A tryptophan sits in a loop at one end of this site, and a second one lies among the greasy side chains of a helix that also carries several lysines. The target is a DUF1569 domain-containing protein from Chitinophagaceae, and the binder is a helical minibinder of 93 residues.

Target sequence: MQNLFQPESATGIVMRIARLKPAAKALWGKMNAAQMLAHCKAPLEVALGDRILKHSFIGWLFGKLAKKKMLKEPPFQHNLPTDGSFVVKDERVFSDEQEQLFTLIKRFAEADPQTIAARVHPFFGKMTIDEWGILQWKHLDHHLRQFGV

Starting binder: SAFEAGIAGYPEAQQEYIREMLELLEDLLEVVEEILADPEKAMKEKSKATQRDYTRKLRKLRKLLRRLIKRLRATPTVETADAAQAELDAFFA

Folding the sequences together gives this model.
């Protein structure tokens, strides 16, 4: 199972991001490639403590959904509603967003996993080290597949 | 099934996207309906004001989810799945 704390998983994601072309078209959704890269920063920022999300109706409800889904495989599905603070509609510079995303992935992979797992995820609550790593990998994988990489 | 037959013409990545959207909608509806069957029990740790506010939002969400599931099952396309995603995002905005 792919896990962003593992070097081979993180390297694989970085290589896929490196293959992404600025003009790549999404297979679904309305984001362009630069906007997708910007969007992908937010969950990593949450994991690293750089971004704080408020408690909200969405967090409470999706916490109940996540608890129910932990009895099913896989527990972290695509297509979850995007937190309003993660929405990217403005123009973005592809090379800047790509560089920033590489930096965040490196920071995540090099972080002490116990420090990350000590945080309470705003939607999913307390998670194990493996759950954090799998969540981050699946989110990145989802958006890379969205763009054919 | 009619749903699976309807998406079979898409590339695998798009089939997965459409399938996962339906799964999310149905799983979320199930959770919403469980909560609405006994809101006080499901929200006992919340204030009465929060329970009333969340119950109102859950009833609106239940109606939306039923409509989105019906549409996606009737017309299982990337465009219908994208529309469902957009309506969920708007609801939670």
């Amino acid at each position: 199972m792919q896990n962003l704390f593992q070097p081979e998983s993180a390297t694989g994601i970085v290589m896929r991001i490196a293959r992404l072309k600025p003009a790549a078209k999404a297979l679904w959704g309305k984001m362009n490639a630069a906007q997708m890269l910007a969007h992908c920063k937010a969950p990593l920022e949450v994991a690293l403590g750089d971004r704080i999300l408020k408690h909200s109706f969405i967090g409470w409800l999706f916490g109940k959904l996540a608890k129910k889904k932990m009895l099913k495989e896989p527990p972290f599905q695509h297509n979850l509603p995007t937190d309003g603070s993660f929405v990217v509609k403005d123009e973005r510079v592809f090379s800047d967003e790509q560089e920033q995303l590489f930096t965040l992935i490196k920071r995540f992979a090099e972080a002490d996993p116990q420090t990350i797992a000590a945080r309470v995820h705003p939607f999913f609550g307390k998670m194990t080290i493996d759950e954090w790593g799998i969540l981050q990998w699946k989110h990145l994988d989802h958006h890379l597949r969205q763009f054919g990489v | 099934s009619a749903f699976e037959a309807g998406i079979a013409g898409y590339p695998e990545a798009q089939q997965e996207y459409i399938r996962e959207m339906l799964e999310l909608l149905e799983d979320l509806l199930e959770v919403v309906e469980e909560i609405l069957a006994d809101p006080e029990k499901a929200m006992k740790e919340k204030s009465k004001a929060t329970q009333r506010d969340y119950t109102r939002k859950l009833r609106k969400l239940r109606k939306l989810l039923r409509r989105l599931i019906k549409r996606l099952r009737a017309t299982p396309t990337v465009e219908t799945a994208d529309a469902a995603q957009a309506e969920l995002d708007a609801f939670f905005a």

Every structure and every change in binding described here comes from calculation, with nothing measured. Each candidate is built on the working design, the best so far, and compared with it.

Problem. Binder Leu28 packs against target Leu61 and Phe62, binder Glu34 pairs with target Lys68, and binder Tyr54 rests on target Phe57 and Trp60. What do L28Y, E34Q and Y54H do together?

Solution. Predicted binding is stronger, and this becomes the working design. Tyr28 reaches target Phe62, Leu65 and Pro81, His54 keeps the tyrosine's partners, and Gln34 has no steady contact. The ring at 28 may bridge helix and loop, but no single substitution can be credited.

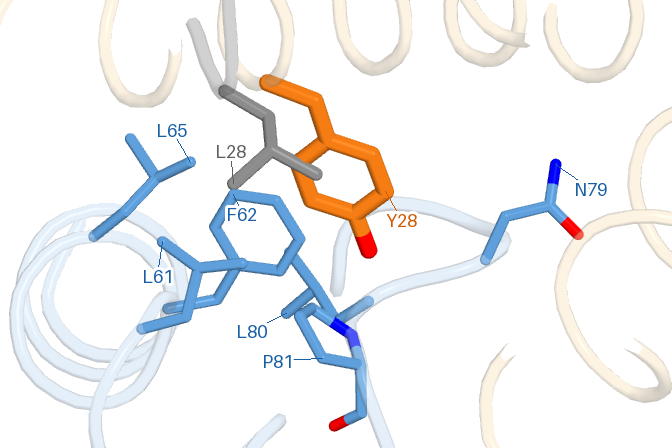
L28Y near target Leu61, Phe62, Leu65 and Pro81, with the old side chain gray, the new one orange and the target's residues blue. Here and below, any dashes link polar atoms that lie close in one sampled model; the text counts only contacts that most of the models share.

Problem. Binder Phe92 lies against target Phe57, Ile58, Leu61 and Phe62. How does F92H fare?

Solution. The calculation favors it, and it is carried forward. His92 packs on target Ile58, Phe62 and Pro81, while binder Leu24 picks up Pro81 and binder Asp27 gains a salt bridge to target Lys72. A smaller, more polar ring may let the interface settle differently.

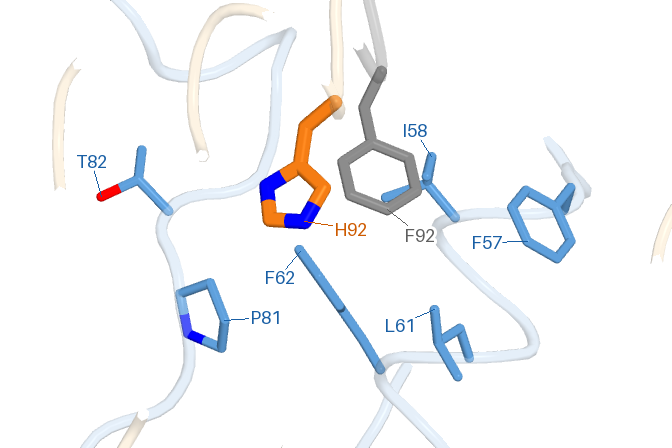
F92H among target Phe57, Ile58, Leu61, Phe62 and Pro81.

Problem. Binder Leu24 sits on Leu80 and Pro81 in a target loop. What follows from L24A?

Solution. Predicted binding is much weaker. Ala24 only grazes target Asn79 and Leu80, so a methyl group is probably too short to cover this nonpolar surface.

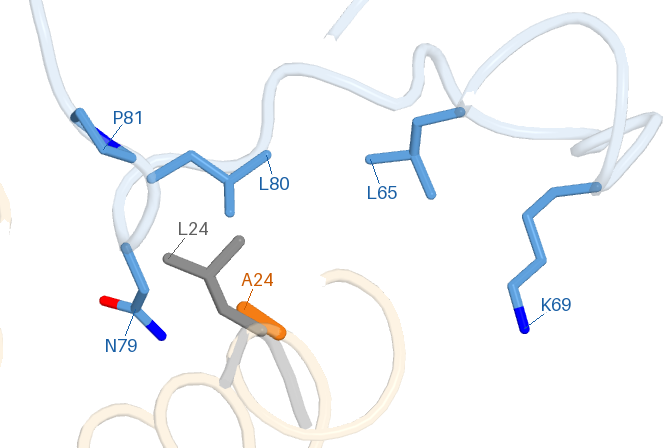
L24A beside target Asn79, Leu80 and Pro81.

Problem. Binder Val78 packs against the loop tryptophan, target Trp28. What about V78T, which keeps nearly the same shape?

Solution. It is strongly disfavored by the calculation. Thr78 loses the tryptophan and just brushes target Leu27. A hydroxyl likely suits the indole ring less well than the methyl it replaces.

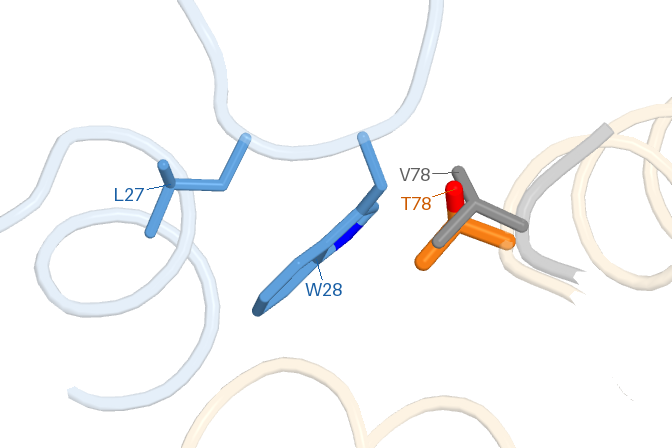
V78T with target Leu27 and Trp28.

Problem. Binder Tyr28 now touches target Leu61, Leu65 and Pro81. What does the larger ring of Y28W bring?

Solution. Predicted binding falls sharply. The new tryptophan contacts target Phe62 and Leu65, but neither it nor binder Leu24 holds Pro81. The space seems to fit a tyrosine better than a double ring.

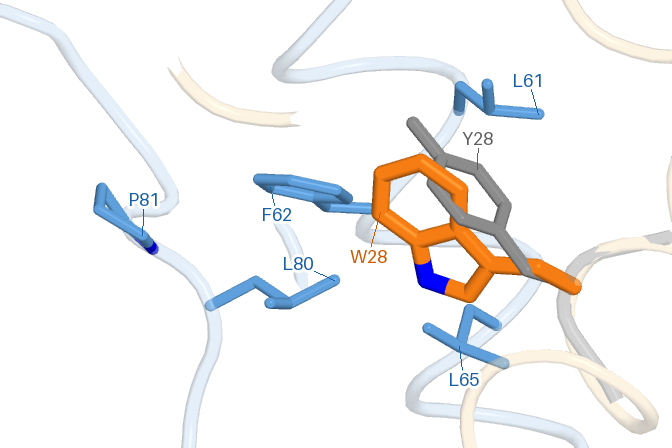
Y28W near target Leu61, Phe62, Leu65 and Pro81.

Problem. Binder Leu58 meets target Phe57 and Leu61. How does the candidate with L58A compare?

Solution. The calculation disfavors it heavily. Ala58 retains Phe57 but cannot reach Leu61, presumably leaving a gap against the greasy helix.

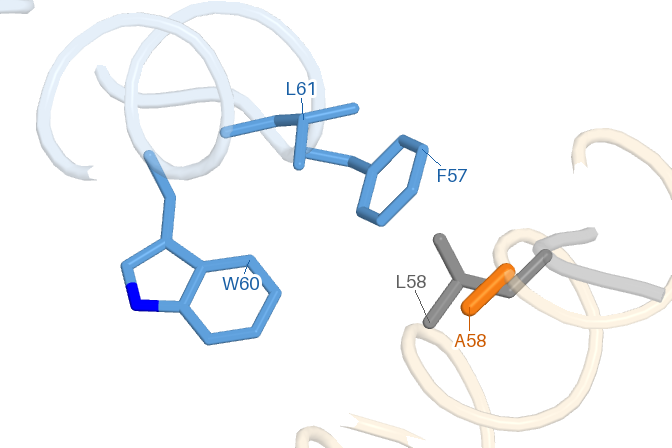
L58A facing target Phe57, Trp60 and Leu61.

Problem. Binder Ala13 makes only glancing contact with target Leu27 and Trp28. What happens with A13N?

Solution. Much weaker binding is predicted. Asn13 finds no steady partner, binder Gln14 loses its hydrogen bond and packing with target Leu27, and binder Val78 leaves target Trp28. The larger, polar side chain may unseat this end of the interface.

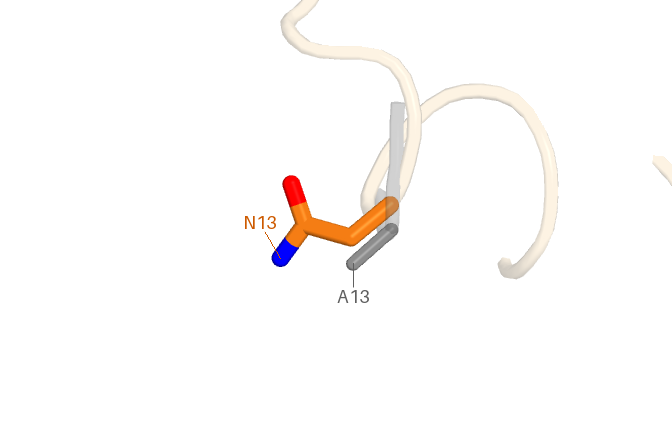
A13N, with the old binder laid onto the new pose and no target residue close enough to be drawn.

Problem. Binder Leu24 and Tyr28 share target Pro81, each with other nonpolar partners, and binder Asp82 hydrogen-bonds to the backbone of target Gly29. What comes of combining L24N, Y28N and D82A?

Solution. This candidate is strongly disfavored, and the calculation cannot place it reliably on the target, so its contacts are unknown. Losing two packing side chains and a hydrogen bond could explain that, though their shares cannot be separated.

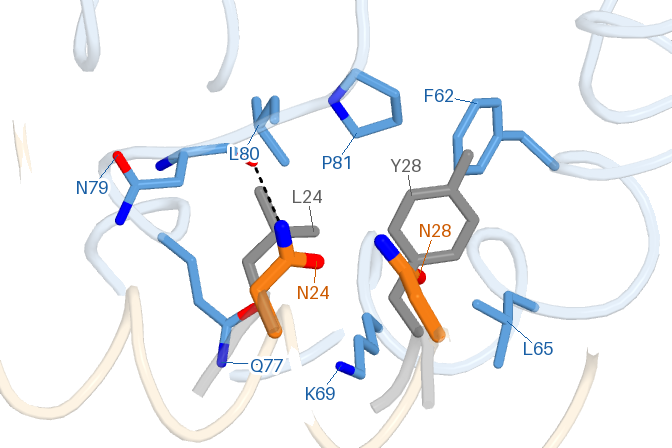
L24N and Y28N near target Phe62, Leu65, Leu80 and Pro81.

Problem. Binder Lys57 lies against target Phe57. Where does K57F lead?

Solution. Predicted binding strengthens, and the substitution joins the working design. The new ring packs on target Phe57 and Ile58. It probably matches this greasy patch better than a charged chain, even though binder Lys46 and His54 lose touch with target Trp60.

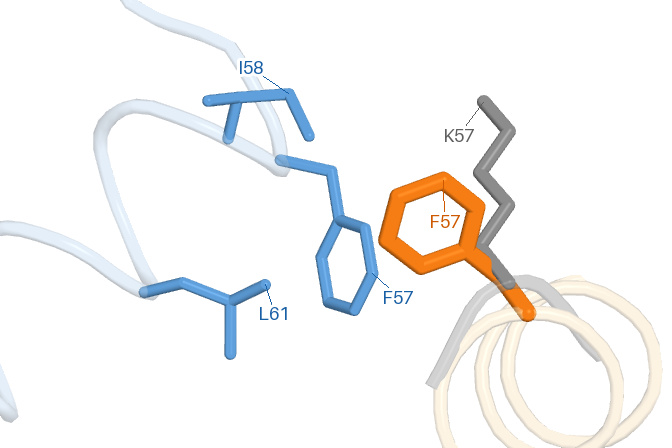
K57F against target Phe57, Ile58 and Leu61.

Problem. Binder Leu24 still covers target Leu80 and Pro81, with target Lys69 nearby. What is the effect of L24D?

Solution. Predicted binding is far weaker. Asp24 forms a salt bridge with Lys69 and a hydrogen bond with target His78, but gives up both of leucine's partners. Polar bonds apparently cannot replace that packing.

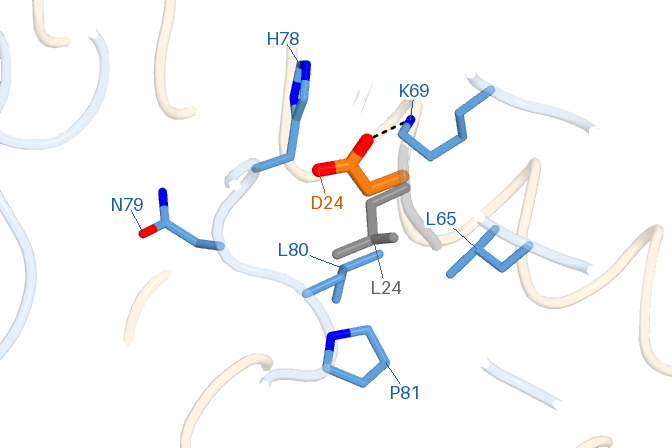
L24D with target Lys69, His78, Leu80 and Pro81.

Problem. The binder's Phe57 contacts the target's Phe57 and Ile58. How does F57M change matters?

Solution. The calculation disfavors it. Met57 holds target Phe57 but misses Ile58, which suggests that a broad ring covers the pair better than a flexible chain.

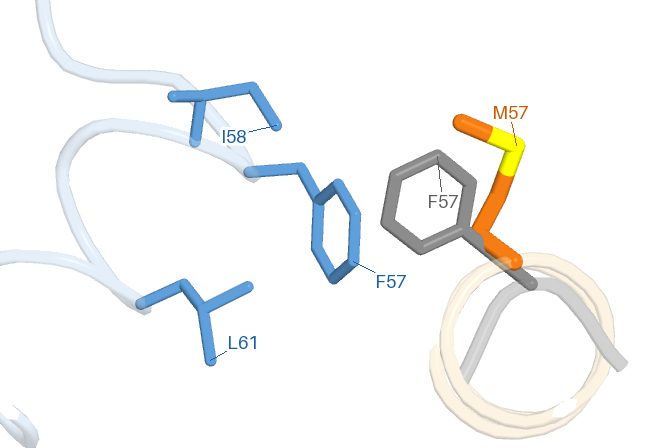
F57M beside target Phe57, Ile58 and Leu61.

Problem. Binder Asp27 forms salt bridges with target Lys69 and Lys72, and packs on Lys68 and Lys72. What does the extra methylene of D27E do?

Solution. Binding is predicted to be weaker. Glu27 keeps both salt bridges but no longer packs on Lys68. The shorter acid may nest more neatly among the lysines.

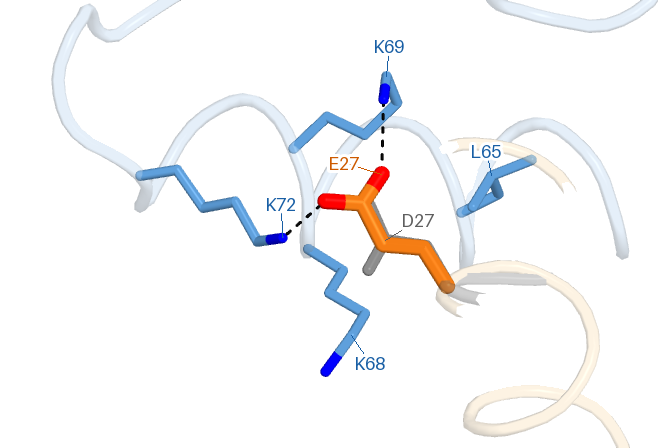
D27E among target Lys68, Lys69 and Lys72.

Problem. Binder Val78 remains against target Trp28. How is V78M received?

Solution. It is heavily disfavored by the calculation. Met78 still touches the tryptophan, while binder Gln14 stops packing on target Leu27. The contacts explain little of so large a drop, but with the threonine result they suggest a need for something both compact and nonpolar.

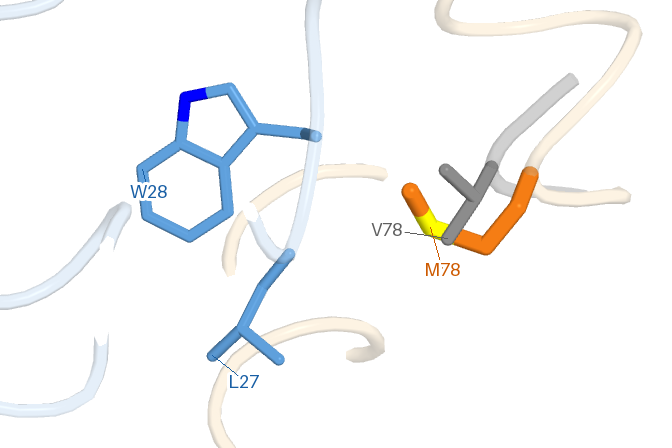
V78M next to target Leu27 and Trp28.

Problem. Binder Leu61 only skims the target's own Leu61. What results from L61E?

Solution. Predicted binding weakens greatly. Glu61 is just as marginal a contact, yet binder Leu24 and Tyr28 both slip off target Pro81. A charge here may disturb the binder's own packing and shift its pose.

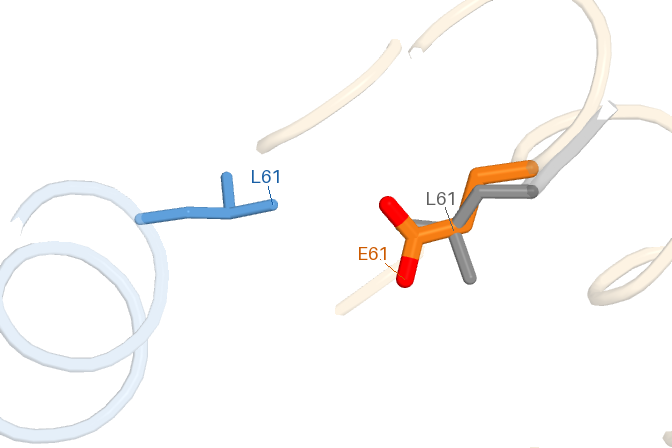
L61E opposite target Leu61.

Problem. Binder Glu30 packs on target Lys68 and forms a salt bridge with it. What does E30L do?

Solution. The calculation comes down strongly against it. Leu30 has no lasting target contact, and binder Asp27 loses its packing on Lys68 and its bridge to Lys72. The two acids probably hold this positive stretch together.

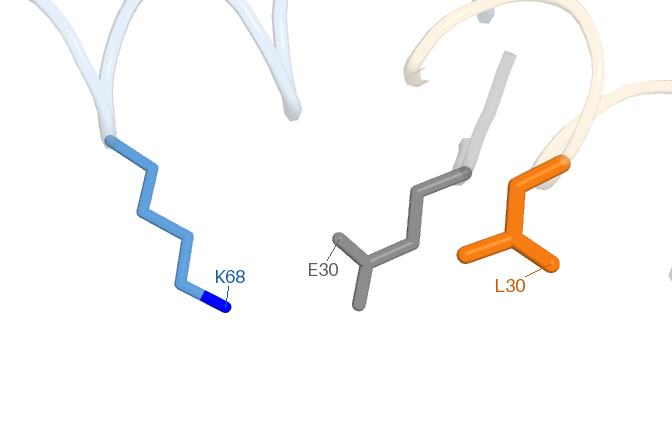
E30L near target Lys68.

Problem. Binder Leu24 packs on target Leu80 and Pro81. How does the uncharged amide of L24Q compare?

Solution. Predicted binding is much weaker. Gln24 packs on target Asn79 and Leu80 and hydrogen-bonds to the Leu80 backbone, but misses Pro81. Alanine and aspartate miss it too, so nonpolar bulk reaching the proline looks important.

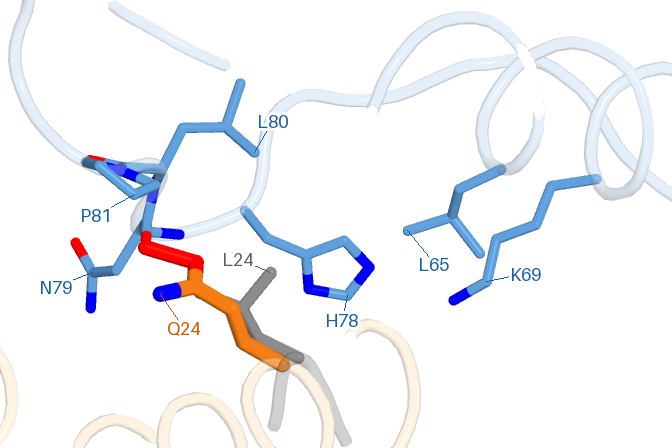
L24Q alongside target Asn79, Leu80 and Pro81.

Problem. Binder Glu23 pairs with target Lys72. What is the outcome of E23L?

Solution. The candidate is strongly disfavored by the calculation. Leu23 scarcely reaches target Lys69 and cannot form the salt bridge, the likely source of the loss.

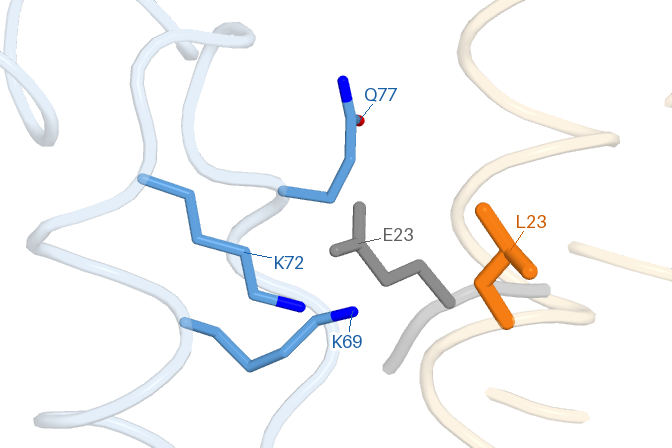
E23L near target Lys69, Lys72 and Gln77.

The best design overall carries L28Y, E34Q, Y54H, K57F and F92H. Its predicted binding is far stronger than that of the starting binder, and its interface is modelled with confidence.

Final binder: SAFEAGIAGYPEAQQEYIREMLELLEDYLEVVEQILADPEKAMKEKSKATQRDHTRFLRKLRKLLRRLIKRLRATPTVETADAAQAELDAFHA

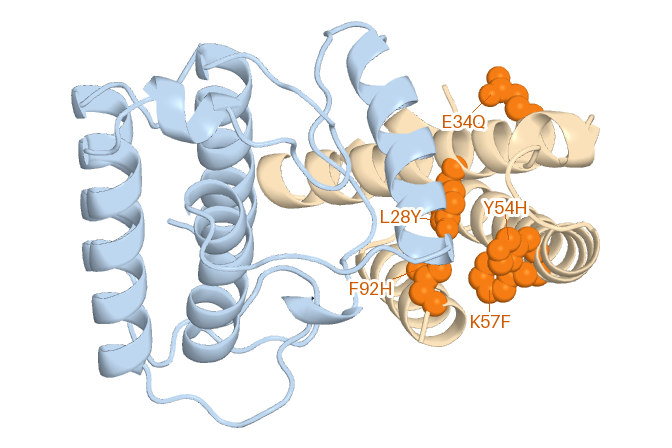
The whole final complex, with the target pale blue, the binder pale orange and the side chains that differ from the start as orange spheres.

Against this target, the predictions favor a fitted nonpolar center. Binder Leu24 and Tyr28 cover target Leu80, Pro81 and Leu65, while binder Phe57, Leu58 and His92 meet the greasy stretch from target Phe57 to Phe62. The lysines at target positions 68, 69 and 72 call for acids at binder positions 23, 27 and 30, with aspartate preferred at 27. Around target Leu27 and Trp28, the favored arrangement is a small Ala13 and a compact Val78 on the binder, with its Gln14 and Asp82 bonding to the loop backbone.

The predictions argue against shrinking binder Leu24 or Leu58, putting polar side chains at binder positions 24, 61 or 78, enlarging 13, 28 or 78 beyond their present size, and trading the acids at 23 or 30 for leucine.